The target is orotate phosphoribosyltransferase from Streptococcus: MVKGQKMVVIEDLISTGGSVLEAVAAAEREGADVLGVVAIFTYELPKADANFEASGVRLETLSNYSELIKVAKVQGYIDADGLELLKKFKANQETWQD

The starting design is a 65-residue minibinder: MKAPRKFRRILRKLFKRDRKNLREKARRMVGPDDEDQIDESIRRLDERQEDVIDAIVRDFMRVLQ

In silico complex, binder last:
């Protein structure tokens, strides 16, 4: 890899973003110009939002927690009660990020 | 109960569809000269997909029980 080479870090799953952002920092120390992170899925945790904001690293994902629970309901895997539980679970994770 | 089987199928379909979109987004960021790098990364994601699905299913089952 040539120093200053543009790159995108690819990840399948974003929870807090800590591990992938450590990988970005390592690549930048080696001279790469990291354009951002592209991932398949994110849990949409507030900690991840804060981490990417603080680092200035761009994150693009194709799917996310909100979309998954919506599709699961539309496809009949969960009912309205299940949807509310999953929304509450995400909300509790946001309050536990301390 | 066999509820996780339907949920795994939903995840597999979603990730398969979205894999093409992920490749396209990554290509736009790096340009055509670095596409081989993207292809290798995508191939490695294919090898890890079931472990990612297992992790998501585990989290959902914990909540829905």
């Amino acid at each position: 890899m040539v120093k200053g080479q543009k790159m995108v870090v690819i990840e399948d799953l974003i929870s807090t973003g800590g591990s992938v952002l450590e990988a970005v920092a390592a690549a930048e120390r080696e001279g790469a110009d990291v354009l951002g992170v592209v991932a398949i899925f994110t849990y949409e945790l507030p900690k991840a939002d804060a981490n990417f904001e603080a680092s200035g690293v761009r994150l693009e994902t194709l799917s996310n927690y909100s979309e998954l629970i919506k599709v699961a309901k539309v496809q009949g895997y969960i009912d309205a009660d299940g949807l509310e539980l999953l929304k509450k679970f995400k909300a509790n994770q946001e309050t536990w990020q301390d | 109960m066999k509820a996780p089987r339907k949920f795994r199928r939903i995840l597999r379909k979603l990730f398969k569809r979205d894999r093409k979109n992920l490749r396209e987004k990554a290509r736009r960021m790096v340009g055509p000269d670095d596409e081989d790098q993207i292809d290798e990364s995508i191939r490695r994601l294919d090898e890890r997909q079931e472990d990612v699905i297992d992790a998501i299913v585990r989290d959902f089952m914990r909540v829905l029980q």

The binder lays two helices across a largely hydrophobic site, running from the target's strand residues Val8, Ile10 and Val38, past Ile40 and Phe41, to helices bearing Leu68 and Leu86. Every structure and binding outcome here is computed, not measured. Each variant is compared with the template, the best design so far.

Binder Arg19, in helix 1, grazes the target's Ile40 and Leu62. Would you expect changing arginine 19 to lysine to destabilise the complex?

Prediction: No, stability likely stays the same. Lysine keeps the positive charge and still brushes Leu62. The starting design remains the template.

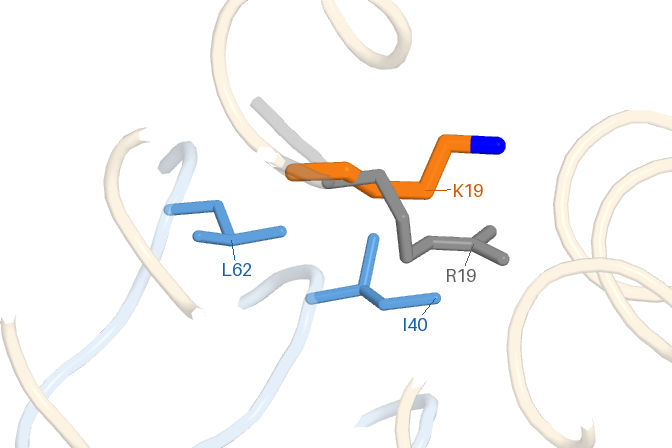
Arginine 19 to lysine near target Ile40 and Leu62, with the old side chain gray, the new one orange and target residues blue. Only one of the repeated predictions is pictured each time, with dashes for its possible hydrogen bonds; the description keeps to bonds found in a majority of the models.

The next variant changes leucine 11 to phenylalanine, arginine 48 to lysine and methionine 61 to leucine. The originals meet target Leu68, Asp12 (faintly) and Tyr77, respectively. True or false: variant and template bind about equally?

Prediction: False, the variant binds worse. It has no reliable modelled placement, so contacts cannot explain the loss.

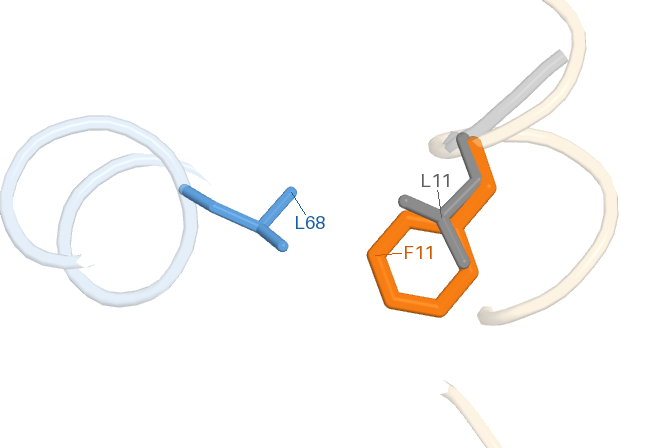
Leucine 11 to phenylalanine, with target Leu68.

Binder Leu14, in helix 1, rests against target Ser63. Would changing leucine 14 to glutamine improve our hit?

Prediction: No, it's a lateral move. Glutamine only skims target Glu67 and Val71, suggesting that this spot tolerates a polar side chain.

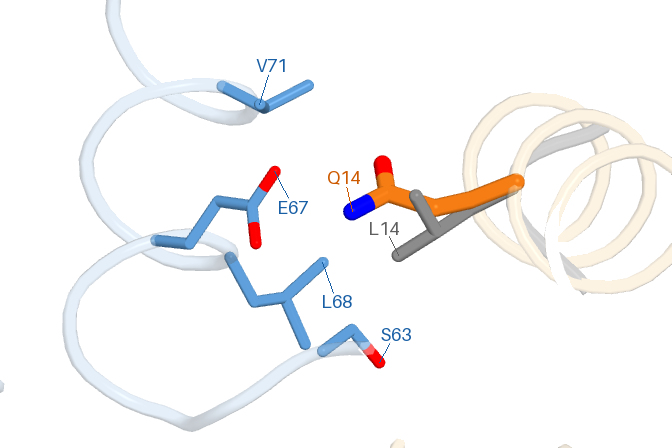
Leucine 14 to glutamine, with target Ser63, Glu67, Leu68 and Val71.

Late in helix 1, binder Met29 covers target Val8, Val38, Arg58 and Glu60. Would you keep or drop methionine 29 to phenylalanine?

Prediction: Either way, binding doesn't shift. The ring trades Val8 and Val38 for Leu35 and Gly36, apparently an even exchange. The template keeps methionine.

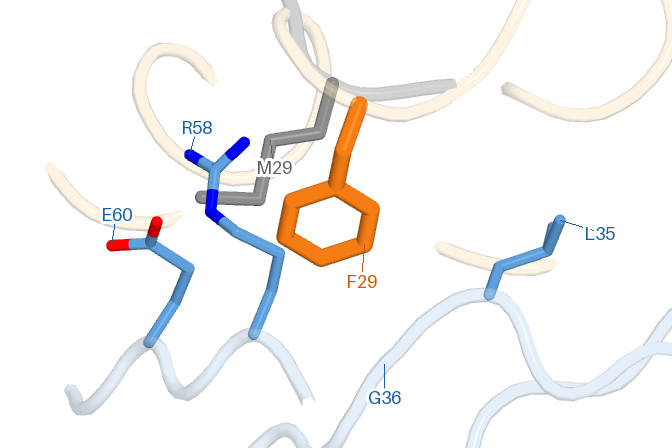
Methionine 29 to phenylalanine, with target Leu35, Gly36, Arg58 and Glu60, the old binder overlaid on the new pose.

Binder Phe15, midway along helix 1, sits against target Ile40 and Phe41. Would changing phenylalanine 15 to arginine destabilise the complex?

Prediction: Yes, it is likely destabilised. Arginine holds on to Ile40 and forms a salt bridge with target Asp12, but loses Phe41. The charge pair probably cannot repay the lost hydrophobic packing.

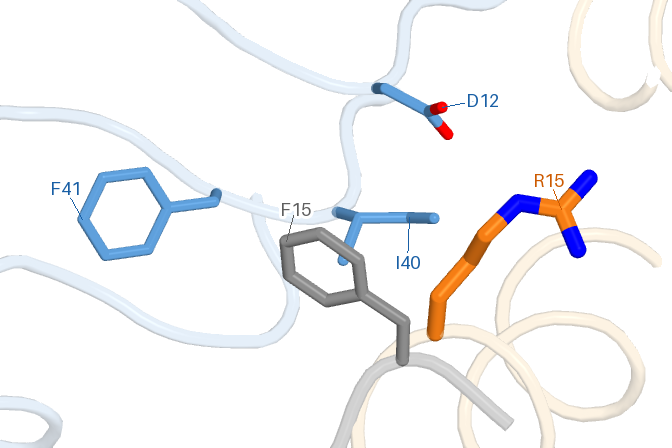
Phenylalanine 15 to arginine, with target Asp12, Ile40 and Phe41.

Binder Val30 touches target Val8. True or false: changing valine 30 to isoleucine leaves binding about equal?

Prediction: True. The larger side chain also reaches target Leu35, but that seems to add little, and valine stays.

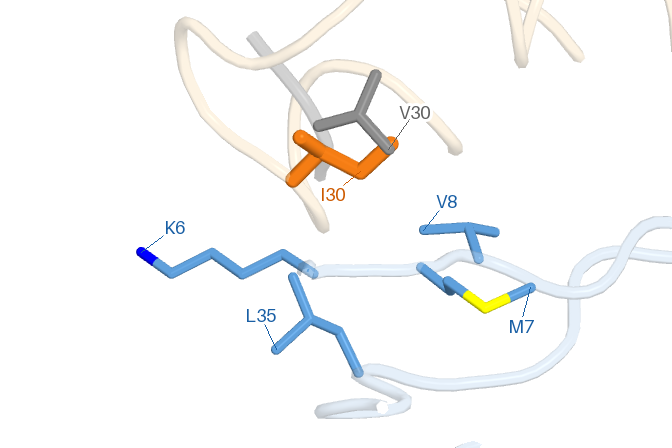
Valine 30 to isoleucine, with target Lys6, Met7, Val8 and Leu35.

Binder Leu11 contacts target Leu68, binder Ile38 has no consistent partner, and binder Ile56 meets target Leu13 and Phe41. Would combining leucine 11 to tyrosine, isoleucine 38 to phenylalanine and isoleucine 56 to methionine improve our hit?

Prediction: No, it's a setback, with no dependable pose. Both variants with an aromatic at position 11 fare worse, which could reflect crowding, but neither isolates that substitution.

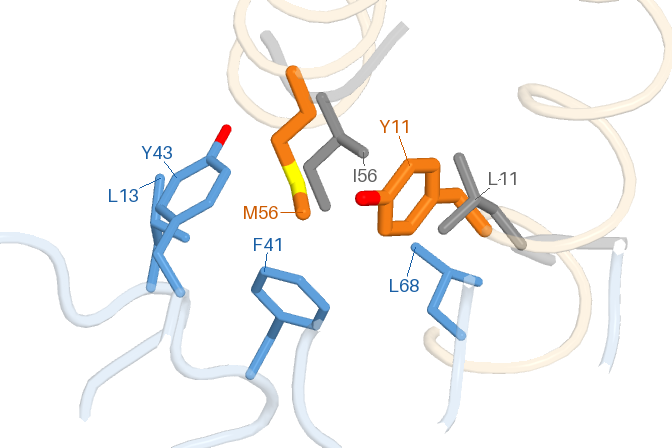
Isoleucine 56 to methionine and leucine 11 to tyrosine, with target Leu13, Phe41, Tyr43 and Leu68.

Near the end of helix 2, binder Val63 nestles against target Leu85, Leu86 and Phe89. Would you keep or drop valine 63 to isoleucine?

Prediction: Keep it, as binding improves. Isoleucine has the same partners, and its extra carbon probably fills this greasy patch more snugly. Elsewhere, binder Arg17 gains a salt bridge with target Glu67. This variant becomes the template.

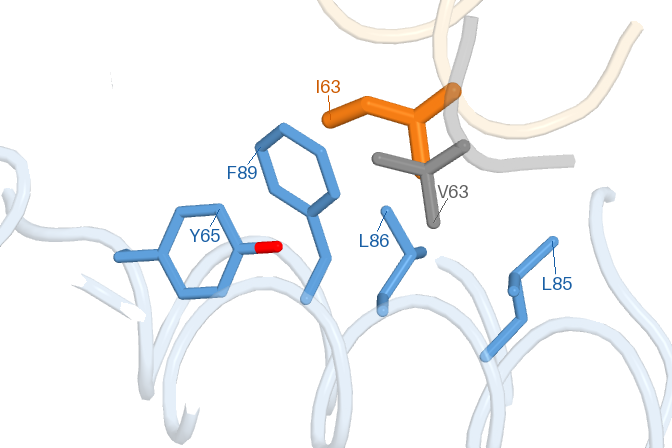
Valine 63 to isoleucine, with target Tyr65, Leu85, Leu86 and Phe89.

In this template, Arg48 in helix 2 forms a salt bridge with target Asp12. Would changing arginine 48 to lysine, on its own, destabilise the complex?

Prediction: No, stability is likely unchanged. Lysine merely brushes target Ile10, Asp12 and Ile40, so the bridge appears dispensable.

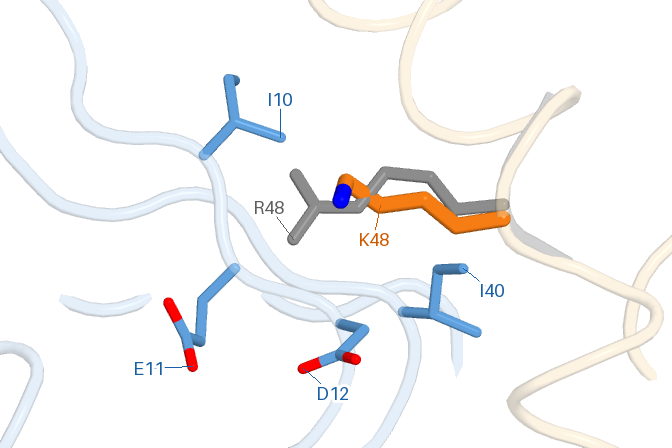
Arginine 48 to lysine, with target Ile10, Glu11, Asp12 and Ile40.

Binder Asp59, in helix 2, hydrogen-bonds to target Tyr43. True or false: changing aspartate 59 to tryptophan leaves binding about equal?

Prediction: False, the variant binds worse. Tryptophan lies against target Tyr43, Tyr65, Phe89 and Trp96, but gives up the hydrogen bond. That loss, or the ring's bulk, may outweigh the added packing.

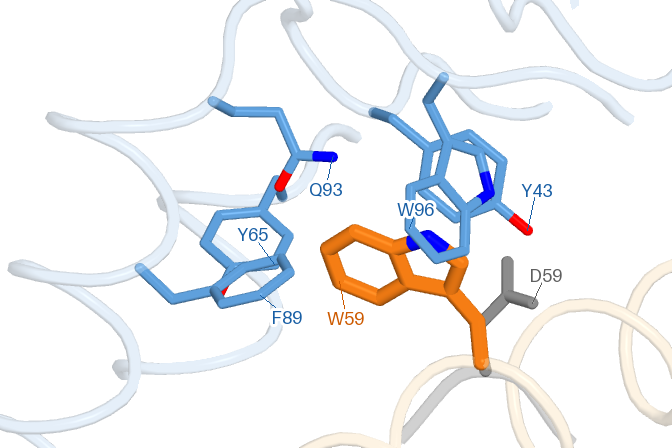
Aspartate 59 to tryptophan, with target Tyr43, Tyr65, Phe89, Gln93 and Trp96.

Early in helix 1, binder Pro4 just reaches target Tyr77. Would changing proline 4 to arginine improve our hit?

Prediction: No, it's a sideways step. Arginine finds no lasting partner, and nearby contacts reshuffle to no apparent net effect.

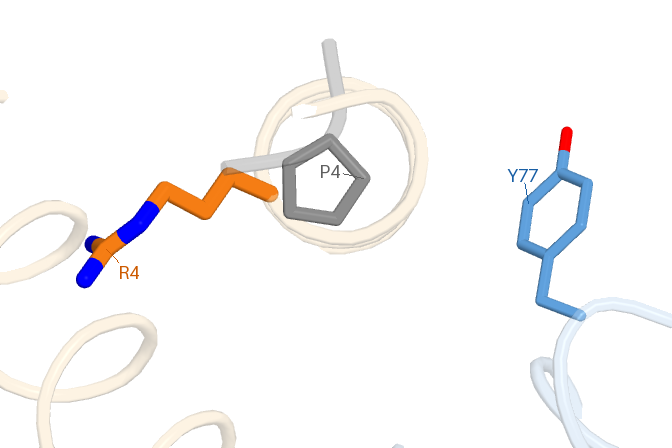
Proline 4 to arginine, with target Tyr77.

Binder Phe15 now contacts target Ile40, Phe41, Leu62 and Ser63. Would you keep or drop phenylalanine 15 to glutamine?

Prediction: Drop it, as binding suffers. Glutamine retains only a glancing touch on Ile40. Like arginine, it loses Phe41, suggesting that this position needs a large hydrophobic group.

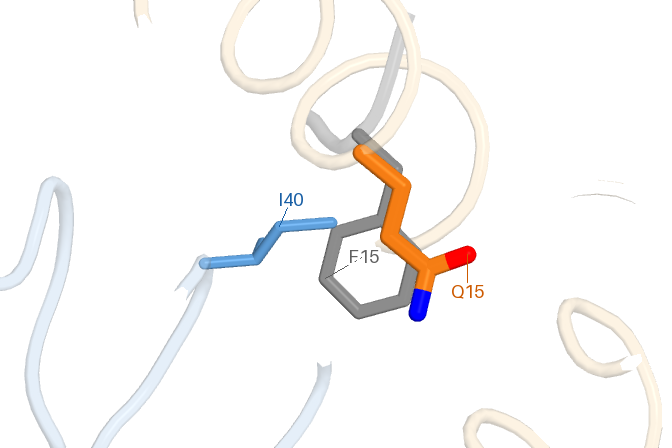
Phenylalanine 15 to glutamine, with target Ile40, the old binder overlaid on the new pose.

Binder Lys2 grazes target Tyr77, binder Phe7 meets target Leu68 and Tyr77, and binder Leu45 covers target Ile10, Ala39 and Ile40. Would combining lysine 2 to leucine, phenylalanine 7 to leucine and leucine 45 to lysine destabilise the complex?

Prediction: Yes, it likely would. The binder's Leu2 settles on Tyr77 and Ile78, but its Leu7 keeps only Leu68 and its Lys45 disengages. Putting a charge on a hydrophobic patch is a plausible cause, though the substitutions cannot be separated.

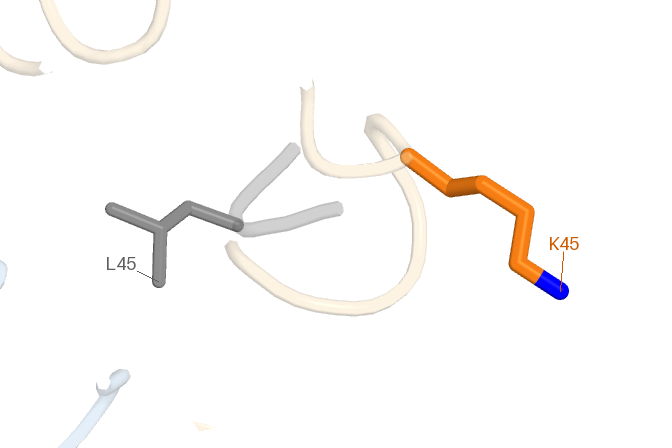
Leucine 45 to lysine, the old binder overlaid on the new pose, with no target residue close enough to draw.

Binder Gln37, in helix 2, hydrogen-bonds to the backbone of target Lys6. True or false: changing glutamine 37 to glutamate leaves binding about equal?

Prediction: True. Glutamate lacks glutamine's hydrogen-bond donor and makes no persistent contact, so that bond probably contributes little.

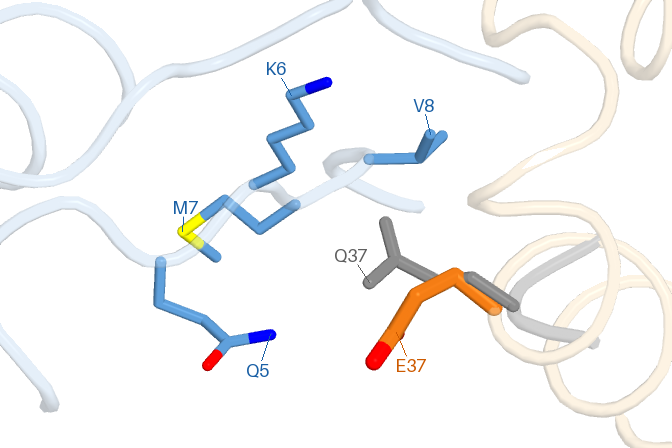
Glutamine 37 to glutamate, with target Gln5, Lys6, Met7 and Val8.

Binder Asp18 leans on target Leu62, binder Asn21 has no regular partner, and binder Phe60 spans target Tyr65, Leu68, Ile69 and Leu86. Would combining aspartate 18 to alanine, asparagine 21 to glutamate and phenylalanine 60 to valine improve our hit?

Prediction: Yes, a large improvement, giving a new template. The binder's Ala18 contacts Ile40 and Leu62, its Glu21 skims Leu62, and its Val60 keeps only Leu86. Removing a charge from a hydrophobic surface may help, as may shedding a bulky ring, but no single substitution can take the credit.

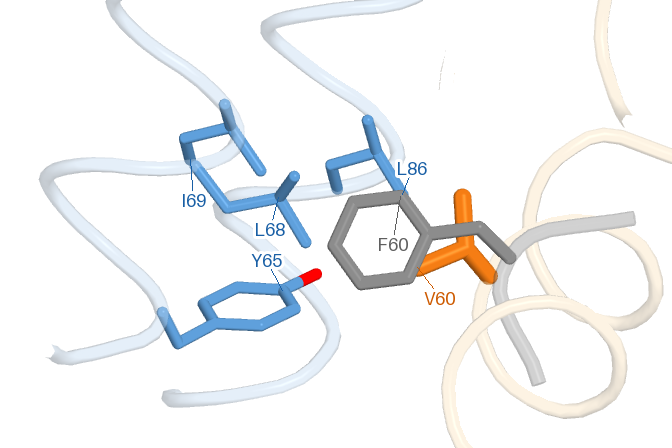
Phenylalanine 60 to valine, with target Tyr65, Leu68, Ile69 and Leu86.

Binder Arg17, in helix 1, forms a salt bridge with target Glu67 and hydrogen-bonds to the backbone of target Leu62. Would you keep or drop arginine 17 to glutamine?

Prediction: Either way, binding holds level. Both interactions vanish, perhaps cheaply because water competes for such polar partners. The template keeps arginine.

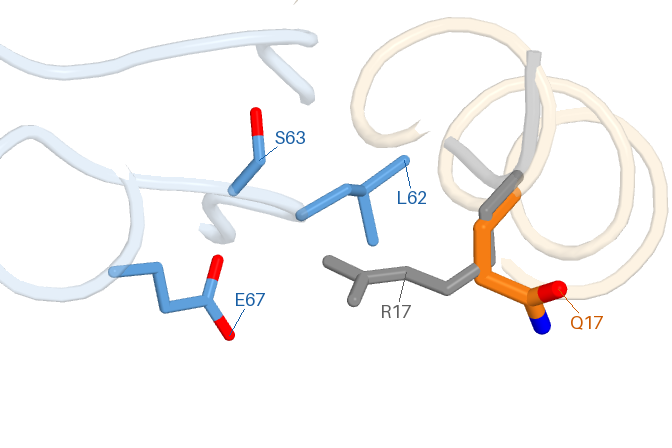
Arginine 17 to glutamine, with target Leu62, Ser63 and Glu67.

Midway along helix 2, binder Val52 sits against target Asp12 and Leu13. Would changing valine 52 to threonine destabilise the complex?

Prediction: No, it is likely stabilised. Threonine keeps both contacts and adds a hydrogen bond to Asp12. With valine's shape and a hydroxyl, it probably suits a spot that is part charged, part greasy. This variant becomes the template.

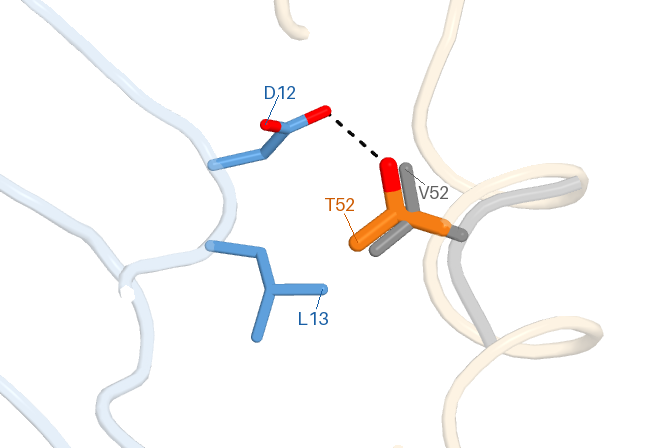
Valine 52 to threonine, with target Asp12 and Leu13.

Binder Lys6, in helix 1, lies along target Tyr77. True or false: changing lysine 6 to arginine leaves binding about equal?

Prediction: True. Arginine, also long and positively charged, rests on the same ring. The template is unchanged.

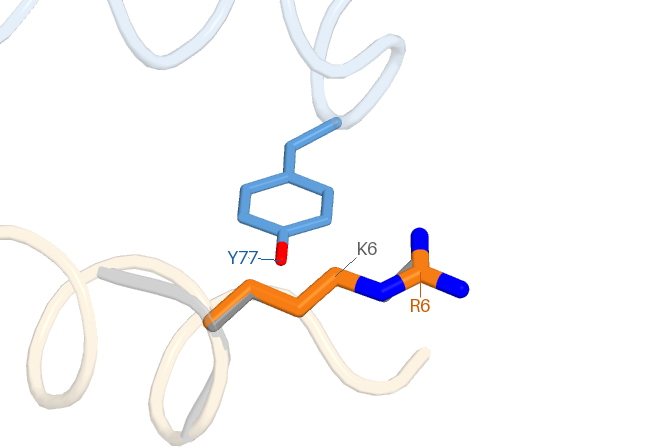
Lysine 6 to arginine, with target Tyr77.

The best design carries Ala18, Glu21, Thr52, Val60 and Ile63, and is predicted to bind far better than the start: MKAPRKFRRILRKLFKRARKELREKARRMVGPDDEDQIDESIRRLDERQEDTIDAIVRDVMRILQ

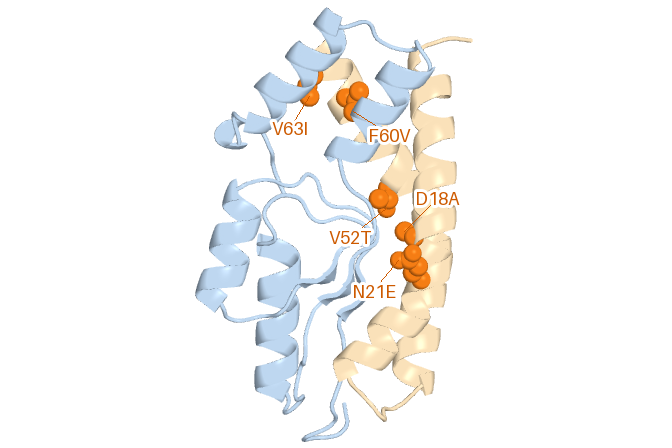
The final complex, with the target pale blue, the binder pale orange and side chains that differ from the start as orange spheres.

The predictions favor hydrophobic packing with well-placed polar partners. On the binder, they favor phenylalanine at 15 against target Ile40 and Phe41, isoleucine at 63 against Leu85, Leu86 and Phe89, threonine at 52 beside Asp12, and aspartate at 59 beside Tyr43. Binder Ala18, Glu21 and Val60 are favored as a set. Binder Phe7, Leu11, Leu45 and Ile56 supply further modelled packing and look best kept hydrophobic, though they were changed only in combinations.

The computed outcomes argue against polar side chains at 15 and tryptophan at 59, and more tentatively against aromatics at 11 or a charge at 45. The binder's salt bridges at 17 and 48 each appear optional, and extra contacts alone do not promise better predicted binding.